The target is a gamma-butyrobetaine hydroxylase-like N-terminal domain-containing protein from Hyphomicrobiales: MGLQPQSTVDGPLFDANDAPEEIVVARGGRDFRMSWTDGSKAETGAEQLRLRCRCAWCTRARADGEFPNAFEDVAIVAIEPFGAHAAHIRFSDGHDRGIFPWTYLRGIATGAAEAAVRPRG

The starting design is a helical minibinder of 83 residues: SWRRRLRALESASLRELRRALREFFREMRRAVRRHPKLRSLFRVYYRAYRRFRRDPAAISALEIYFYIYNFFQTLEDIEAEEQ

A model of the two together, with the target as the first chain:
């Protein structure tokens, strides 16, 4: 039972309006673009997403000093909704554990993710 | 299940969210005692949780939500491999 509207604190966990209206994956999976109903758009590359994956494996690899500084030629091979608030993204290097909240994807594309969120991965 | 408990947070008030997060992170700490290889993951997630505890505006609650998901999914995977 939800007892009240979603919190106004830093955008609620629970605000489905964060999802883009449209997603385009282009250039063989190397480019990722999002657009929203208010006309705003954001885009980034597959490598930028792969470098910023926050799954448990990537998080552990960073903590252990084993995370690569580049993913040459990596591409998005699949993307699908994960609940109302995130996308599950699979990459051409076989990495299939990437869950990316829409707000995080937007932050990566605008350069804001590291300023607004602790950059652990 | 932990999945159902976590999904319930999508409609939680901030106070309910804070209570549930405290319980989840206590459970994570207990799991690290059983599986020390999860310690580095826990430390990263616990730092984020401390930031949220001090200032919910400093870090997205959605991010903490997915950290919990990632941790317990990983724990399930480890325990399944030990079967």

Every structure and outcome here is computed rather than measured, so real binding may differ.

The site on the target combines hydrophobic surface, including L13, F14, F82, I99 and P101, with the positive charges of loop residues R54 and R97. A target helix contributes A56, T59 and R60.

The binder's fourth helix supplies most of the starting contacts. Its F66 rests against target F82, A86, I99 and P101, while its E63 and D77 form salt bridges with target R54 and R97, respectively. Binder helix 3 leans on the target helix, and helices 1 and 2 reach the target's N-terminal loop.

## Candidate 1: Q73E

The Q73E variant is a keeper, predicted to bind the target better than the starting design. On binder helix 4, both the old glutamine and the new glutamate only graze target R97, though the binder's pose shifts. A negative charge near an arginine could help even without a salt bridge. Q73E carries forward.

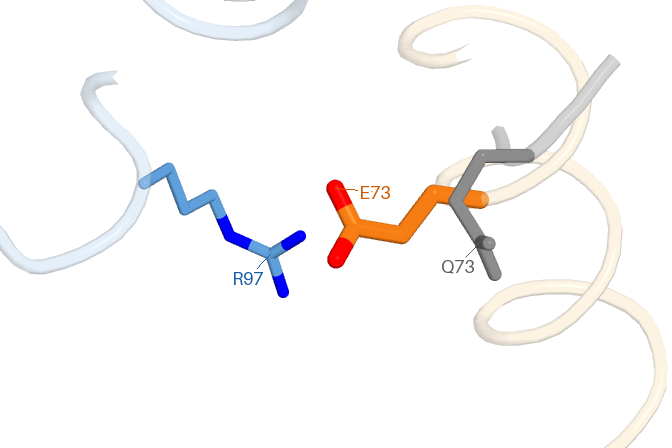
Q73E beside target R97, with the old side chain in gray, the new one in orange and the target in blue. In every panel, a dashed line is a polar contact in that particular model; the discussion ignores those that don't recur across predictions.

## Candidate 2: E10L

The interface with E10L is likely far worse than that of the best design so far. Binder E10, on helix 1, lies against target F14. Leucine might seem a natural partner for an aromatic ring, yet the model can no longer place the binder with confidence. Glutamate's charge or reach may matter here, and E10 stays.

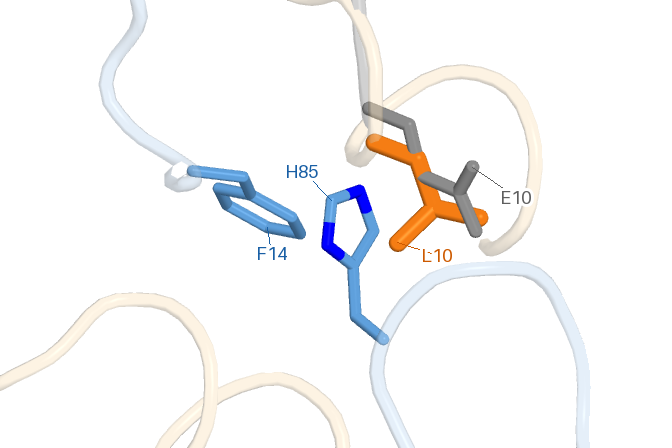
E10L laid onto the earlier design's pose, with target F14 and H85.

## Candidate 3: E10L/L62I

Modeling suggests that E10L/L62I greatly loosens binding compared with the best design so far. Binder L62, on helix 4, nestles against target F14, H85 and P101, so both swaps touch the area around F14. The variant has no reliable pose and is dropped. Since E10L is already damaging alone, the effect of isoleucine's different branching remains unknown.

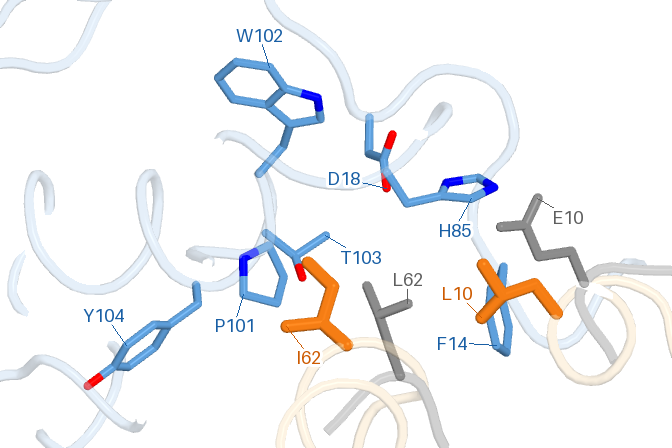
E10L/L62I laid onto the earlier design's pose, with target residues including F14, H85 and P101.

## Candidate 4: V44I

V44I goes down as a large predicted regression from the best design so far. Binder V44, on helix 3, sits against target T59. Isoleucine adds just one carbon, but the binder's placement becomes uncertain. The two helices may meet too closely to accept the extra bulk, and valine is retained.

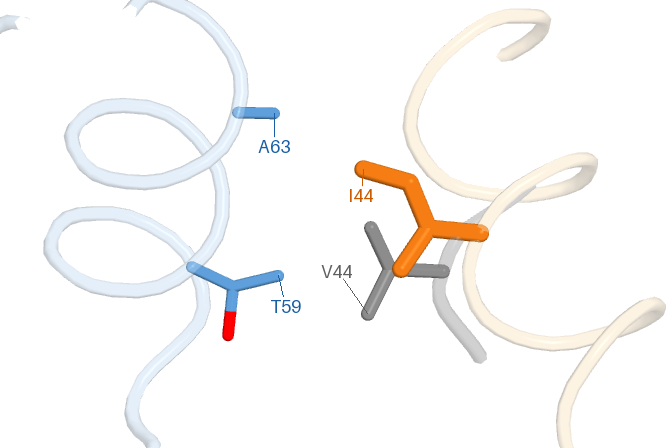
V44I with target T59 and A63.

## Candidate 5: L41F

What L41F does, basically, is sharply reduce predicted binding. Binder L41, also on helix 3, fits against target A56, T59 and R60. With phenylalanine, no convincing complex emerges. A rigid ring may be too large or too flat for a surface that accommodates leucine, so the swap is left behind.

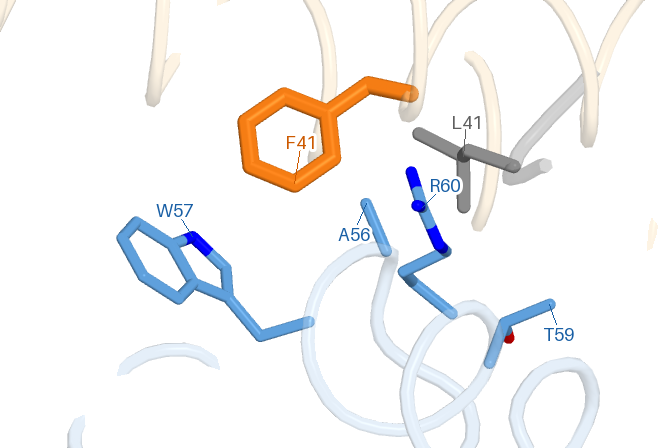
L41F with target A56, W57, T59 and R60.

## Candidate 6: Y69W

The Y69W variant is one to drop, expected to bind far worse than the best design so far. Binder Y69, on helix 4, contacts target F82 and I99. Tryptophan keeps the aromatic character but is larger and lacks the hydroxyl. Either difference could matter, and there is no dependable pose to tell them apart.

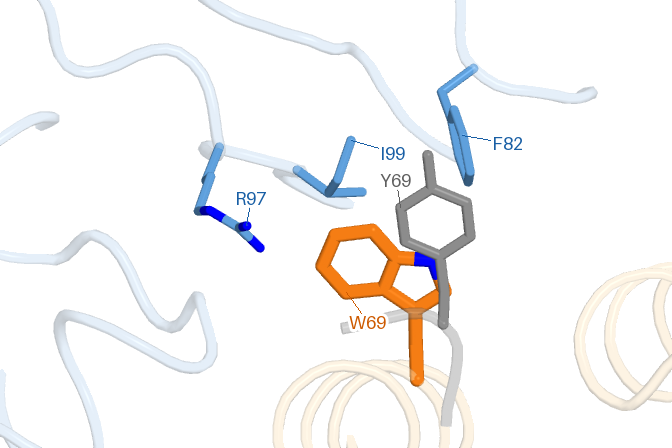
Y69W with target F82, R97 and I99.

## Candidate 7: L17E/S40E

With L17E/S40E, the interface is likely much poorer than in the best design so far. Binder L17, on helix 2, touches target L13, while binder S40, on helix 3, skims target R60, A63 and D64. The variant cannot be placed reliably. One glutamate may spoil a hydrophobic contact and the other may repel target D64, but their effects cannot be separated. Neither is kept.

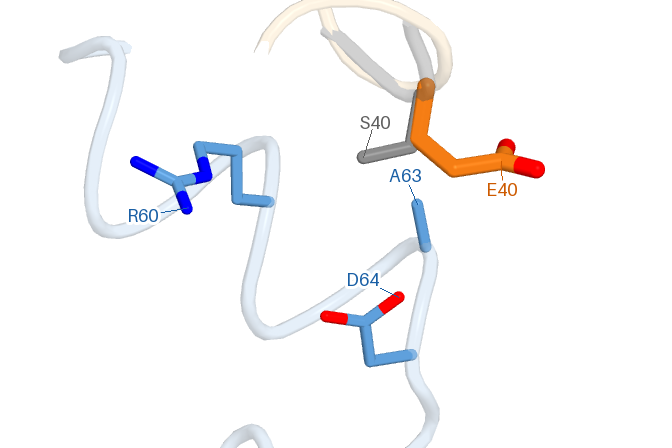
S40E laid onto the earlier design's pose, with target R60, A63 and D64.

## Candidate 8: S13I

The model suggests that S13I loosens binding greatly relative to the best design so far. Binder S13 lies in a loop and has no consistent contact with the target, yet isoleucine leaves the pose in doubt. The contacts do not explain this. Perhaps the loop needs a small or polar residue to hold its shape. Serine stays.

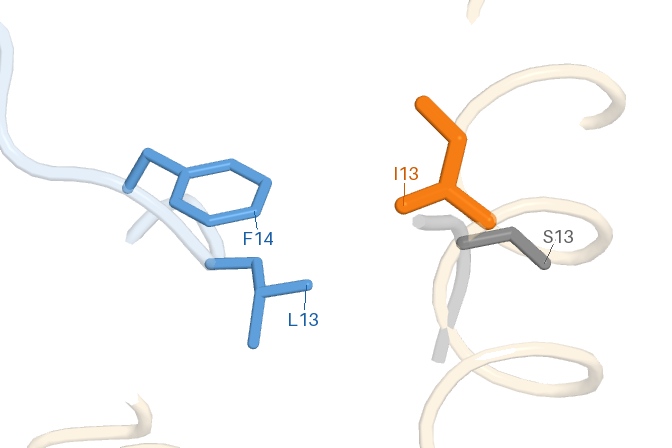
Binder S13I with target L13 and F14.

## Candidate 9: E63G

E63G counts as a predicted step back from the best design so far. Binder E63, on helix 4, forms a salt bridge with target R54. Glycine has no side chain to make that bridge and also tends to destabilize helices. Either effect could explain why the variant lacks a trustworthy pose, and it is discarded.

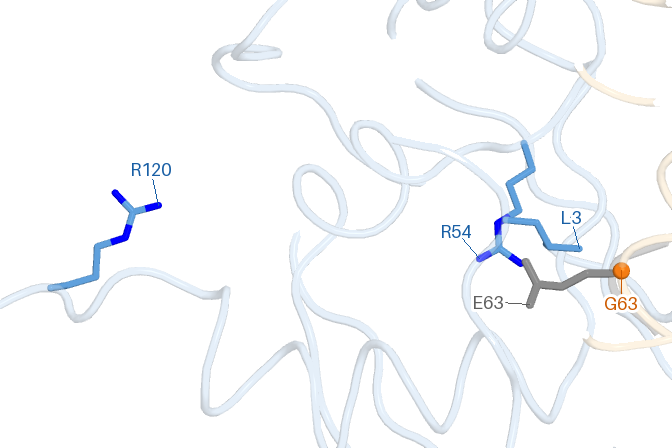
E63G with target L3, R54 and R120.

## Candidate 10: Y69E

In short, Y69E cuts predicted binding heavily. It replaces the binder's aromatic contact with target F82 and I99 with a charged group, and the model finds no clear docking arrangement. Target R97 is nearby, but any attraction to it apparently cannot make up for losing tyrosine's fit. Y69 remains.

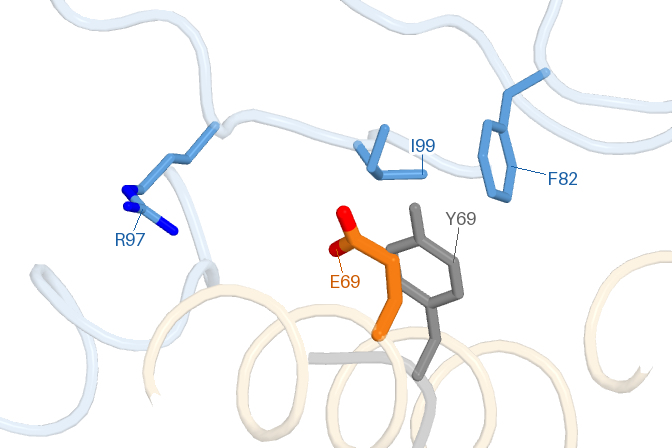
Y69E with target F82, R97 and I99.

## Candidate 11: E10D

The E10D variant is dropped, with much weaker predicted binding than the best design so far. Aspartate keeps the charge of binder E10 but is one carbon shorter, and the contact with target F14 gives way to an uncertain pose. Together with E10L, this suggests that glutamate's length matters, perhaps in combination with its polar tip.

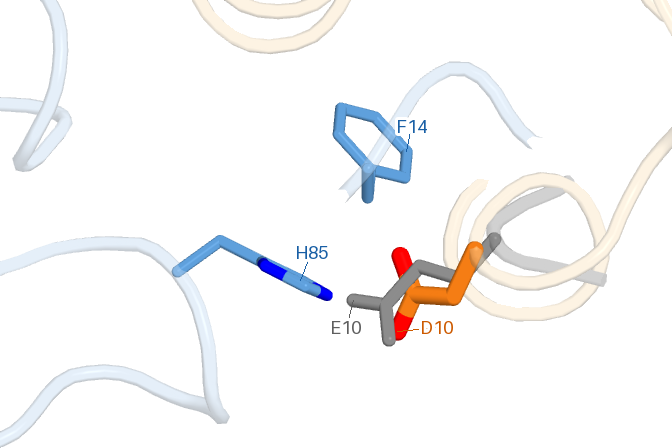
E10D with target F14 and H85.

## Candidate 12: E63D

The interface with E63D is likely far better than that of the best design so far. Binder residue 63 forms a salt bridge with target R54 both before and after the swap, but the pose shifts. A plausible reading is that the shorter acid keeps the charge pairing that glycine gives up, while letting helix 4 settle more favorably. E63D carries forward alongside Q73E.

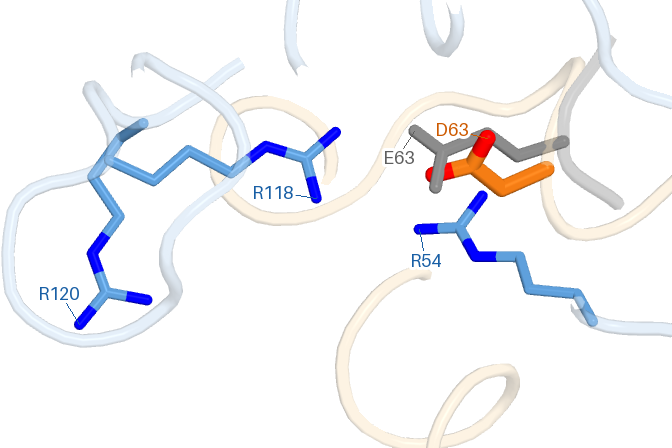
E63D with target R54, R118 and R120.

## Candidate 13: A12L/L62Q

The modeled complex suggests that A12L/L62Q tightens binding compared with the best design so far. Binder position 12, in a loop, only brushes target P12 as either alanine or leucine. More happens on helix 4, where binder L62 has been resting on target H85 and P101. Glutamine instead lies against target F14 and T103, and hydrogen bonds to target D18, T103 and the backbone of L13.

Elsewhere, binder F66 gains contact with target F14, binder Y45 loses a hydrogen bond to the backbone of target R54, and binder Y69 leaves target I99. Glutamine's amide can both donate and accept hydrogen bonds, which may suit this polar spot, but neither swap is tested alone. Both carry forward.

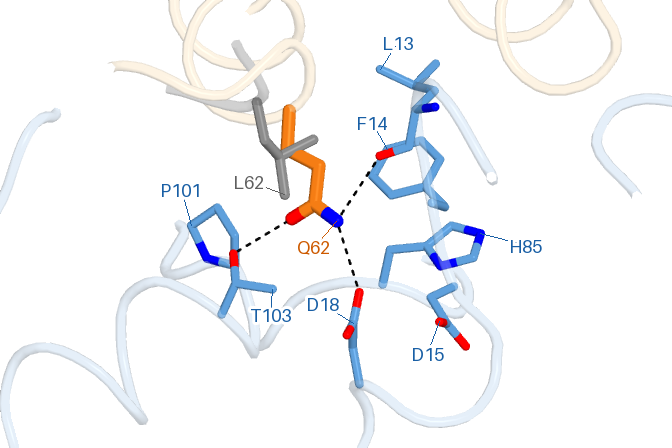
L62Q with target residues including L13, F14, D18 and T103.

## Candidate 14: R7E/K37R

R7E/K37R registers as about level with the best design so far in predicted binding. Binder position 7, on helix 1, makes no lasting target contact with either charge. Binder position 37, on helix 3, stays positive and just reaches target R60. Meanwhile, binder E10 gains a hydrogen bond to target H85 and binder L17 loses contact with target L13, changes that may offset each other. The pair is not adopted.

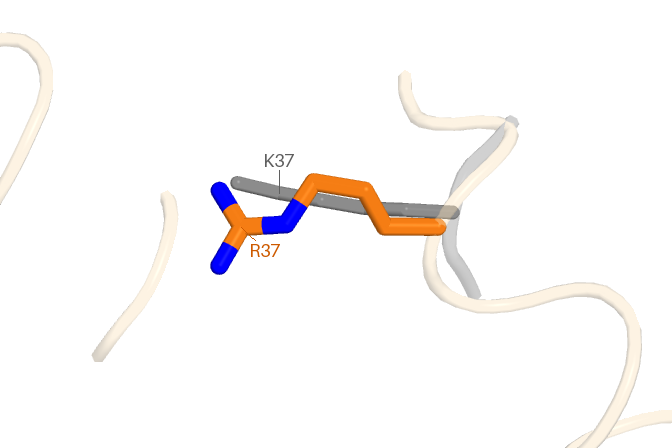
K37R, with no target residue close enough to draw.

## Candidate 15: R7E

What R7E does alone is leave predicted binding roughly as it is. The binder residue still has no steady partner on the target, and the same trade appears: binder E10 bonds to target H85 while binder L17 parts from target L13. That rearrangement therefore does not require K37R. The design keeps R7.

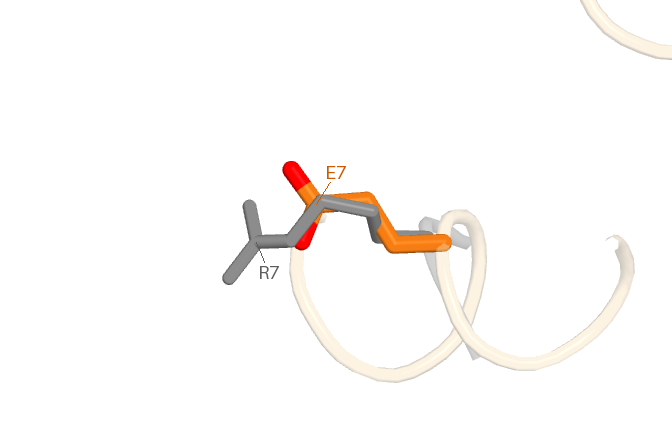
R7E, with no target residue near enough to show.

## Candidate 16: Y69W

On the updated design, the Y69W variant is a drop, predicted to bind worse than the best design so far. This time there is a pose to inspect. Tryptophan rests on target F82 as tyrosine does, and binder Y45 gains contact with target T59. These contacts do not explain the decline, but tyrosine is preferred in both backgrounds.

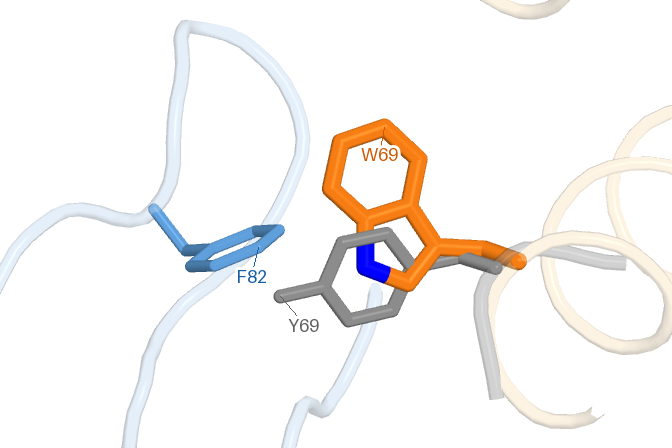
Y69W with target F82.

## Candidate 17: Q62K

The interface with Q62K is likely far worse than that of the best design so far. The binder's lysine retains the hydrogen bond to the backbone of target L13 and the contacts with target F14 and T103. A salt bridge to target D18 replaces the hydrogen bonds to target D18 and T103.

Lysine's charged tip cannot accept a hydrogen bond, and shielding it from water is costly. The new salt bridge may not repay those costs. Q62 stays.

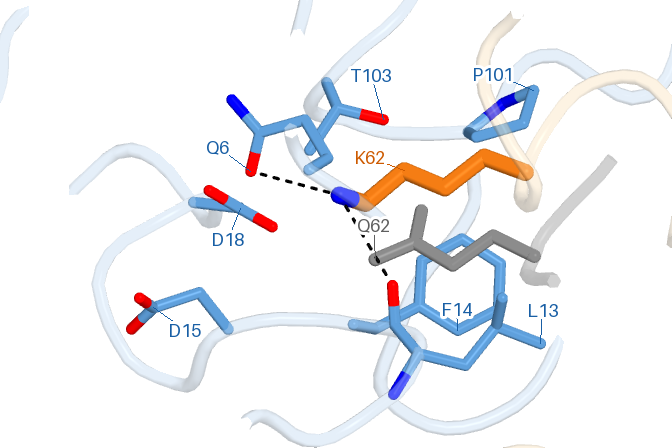
Q62K with target residues including L13, F14, D18 and T103.

## What this target wants

The best design overall is candidate 13, which carries A12L/L62Q/E63D/Q73E and is predicted to bind far better than the start, with a confidently modeled interface.

Its sequence is: SWRRRLRALESLSLRELRRALREFFREMRRAVRRHPKLRSLFRVYYRAYRRFRRDPAAISAQDIYFYIYNFFETLEDIEAEEQ

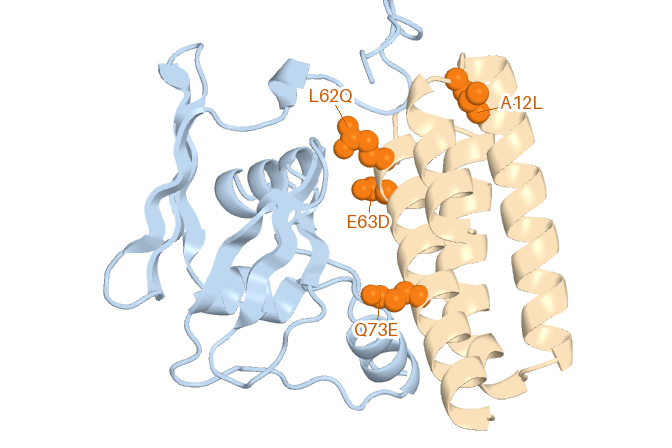
The whole final complex, with the target in pale blue, the binder in pale orange and the side chains that differ from the start as orange spheres.

The predictions favor a binder whose fourth helix combines aromatic and polar side chains. Binder F66 covers target F14, F82, A86, I99 and P101, flanked by Y65 on target L13 and F14 and by Y69 on target F82. At binder position 69, tyrosine does better than tryptophan or glutamate. At position 62, the favored design has a neutral glutamine that bonds to target L13, D18 and T103, although its gain over leucine cannot be separated from A12L.

Facing the target's arginines, the predictions favor acids of suitable length. Target R54 pairs with binder position 63, where aspartate does much better than glutamate. It also makes hydrogen bonds with binder Y67 and, through its backbone, binder N70. Target R97 forms salt bridges with binder E73 and D77 in the final complex.

Against the target helix, the predictions favor the modest hydrophobic side chains of binder L41 and V44, with binder T74 also touching target A56. Along the target's P12, L13 and F14, the contacts come from binder E10, L14 and L17, and glutamate is preferred to leucine or aspartate at position 10.

The binder changes to avoid, going by these predictions, are extra bulk at 41, 44 or 69, isoleucine at loop position 13, glycine at 63, lysine at 62, and glutamates at 17 and 40 together. Shape appears to matter as much as chemical class, since a single carbon at binder position 10, 44 or 63 makes a large difference to predicted binding.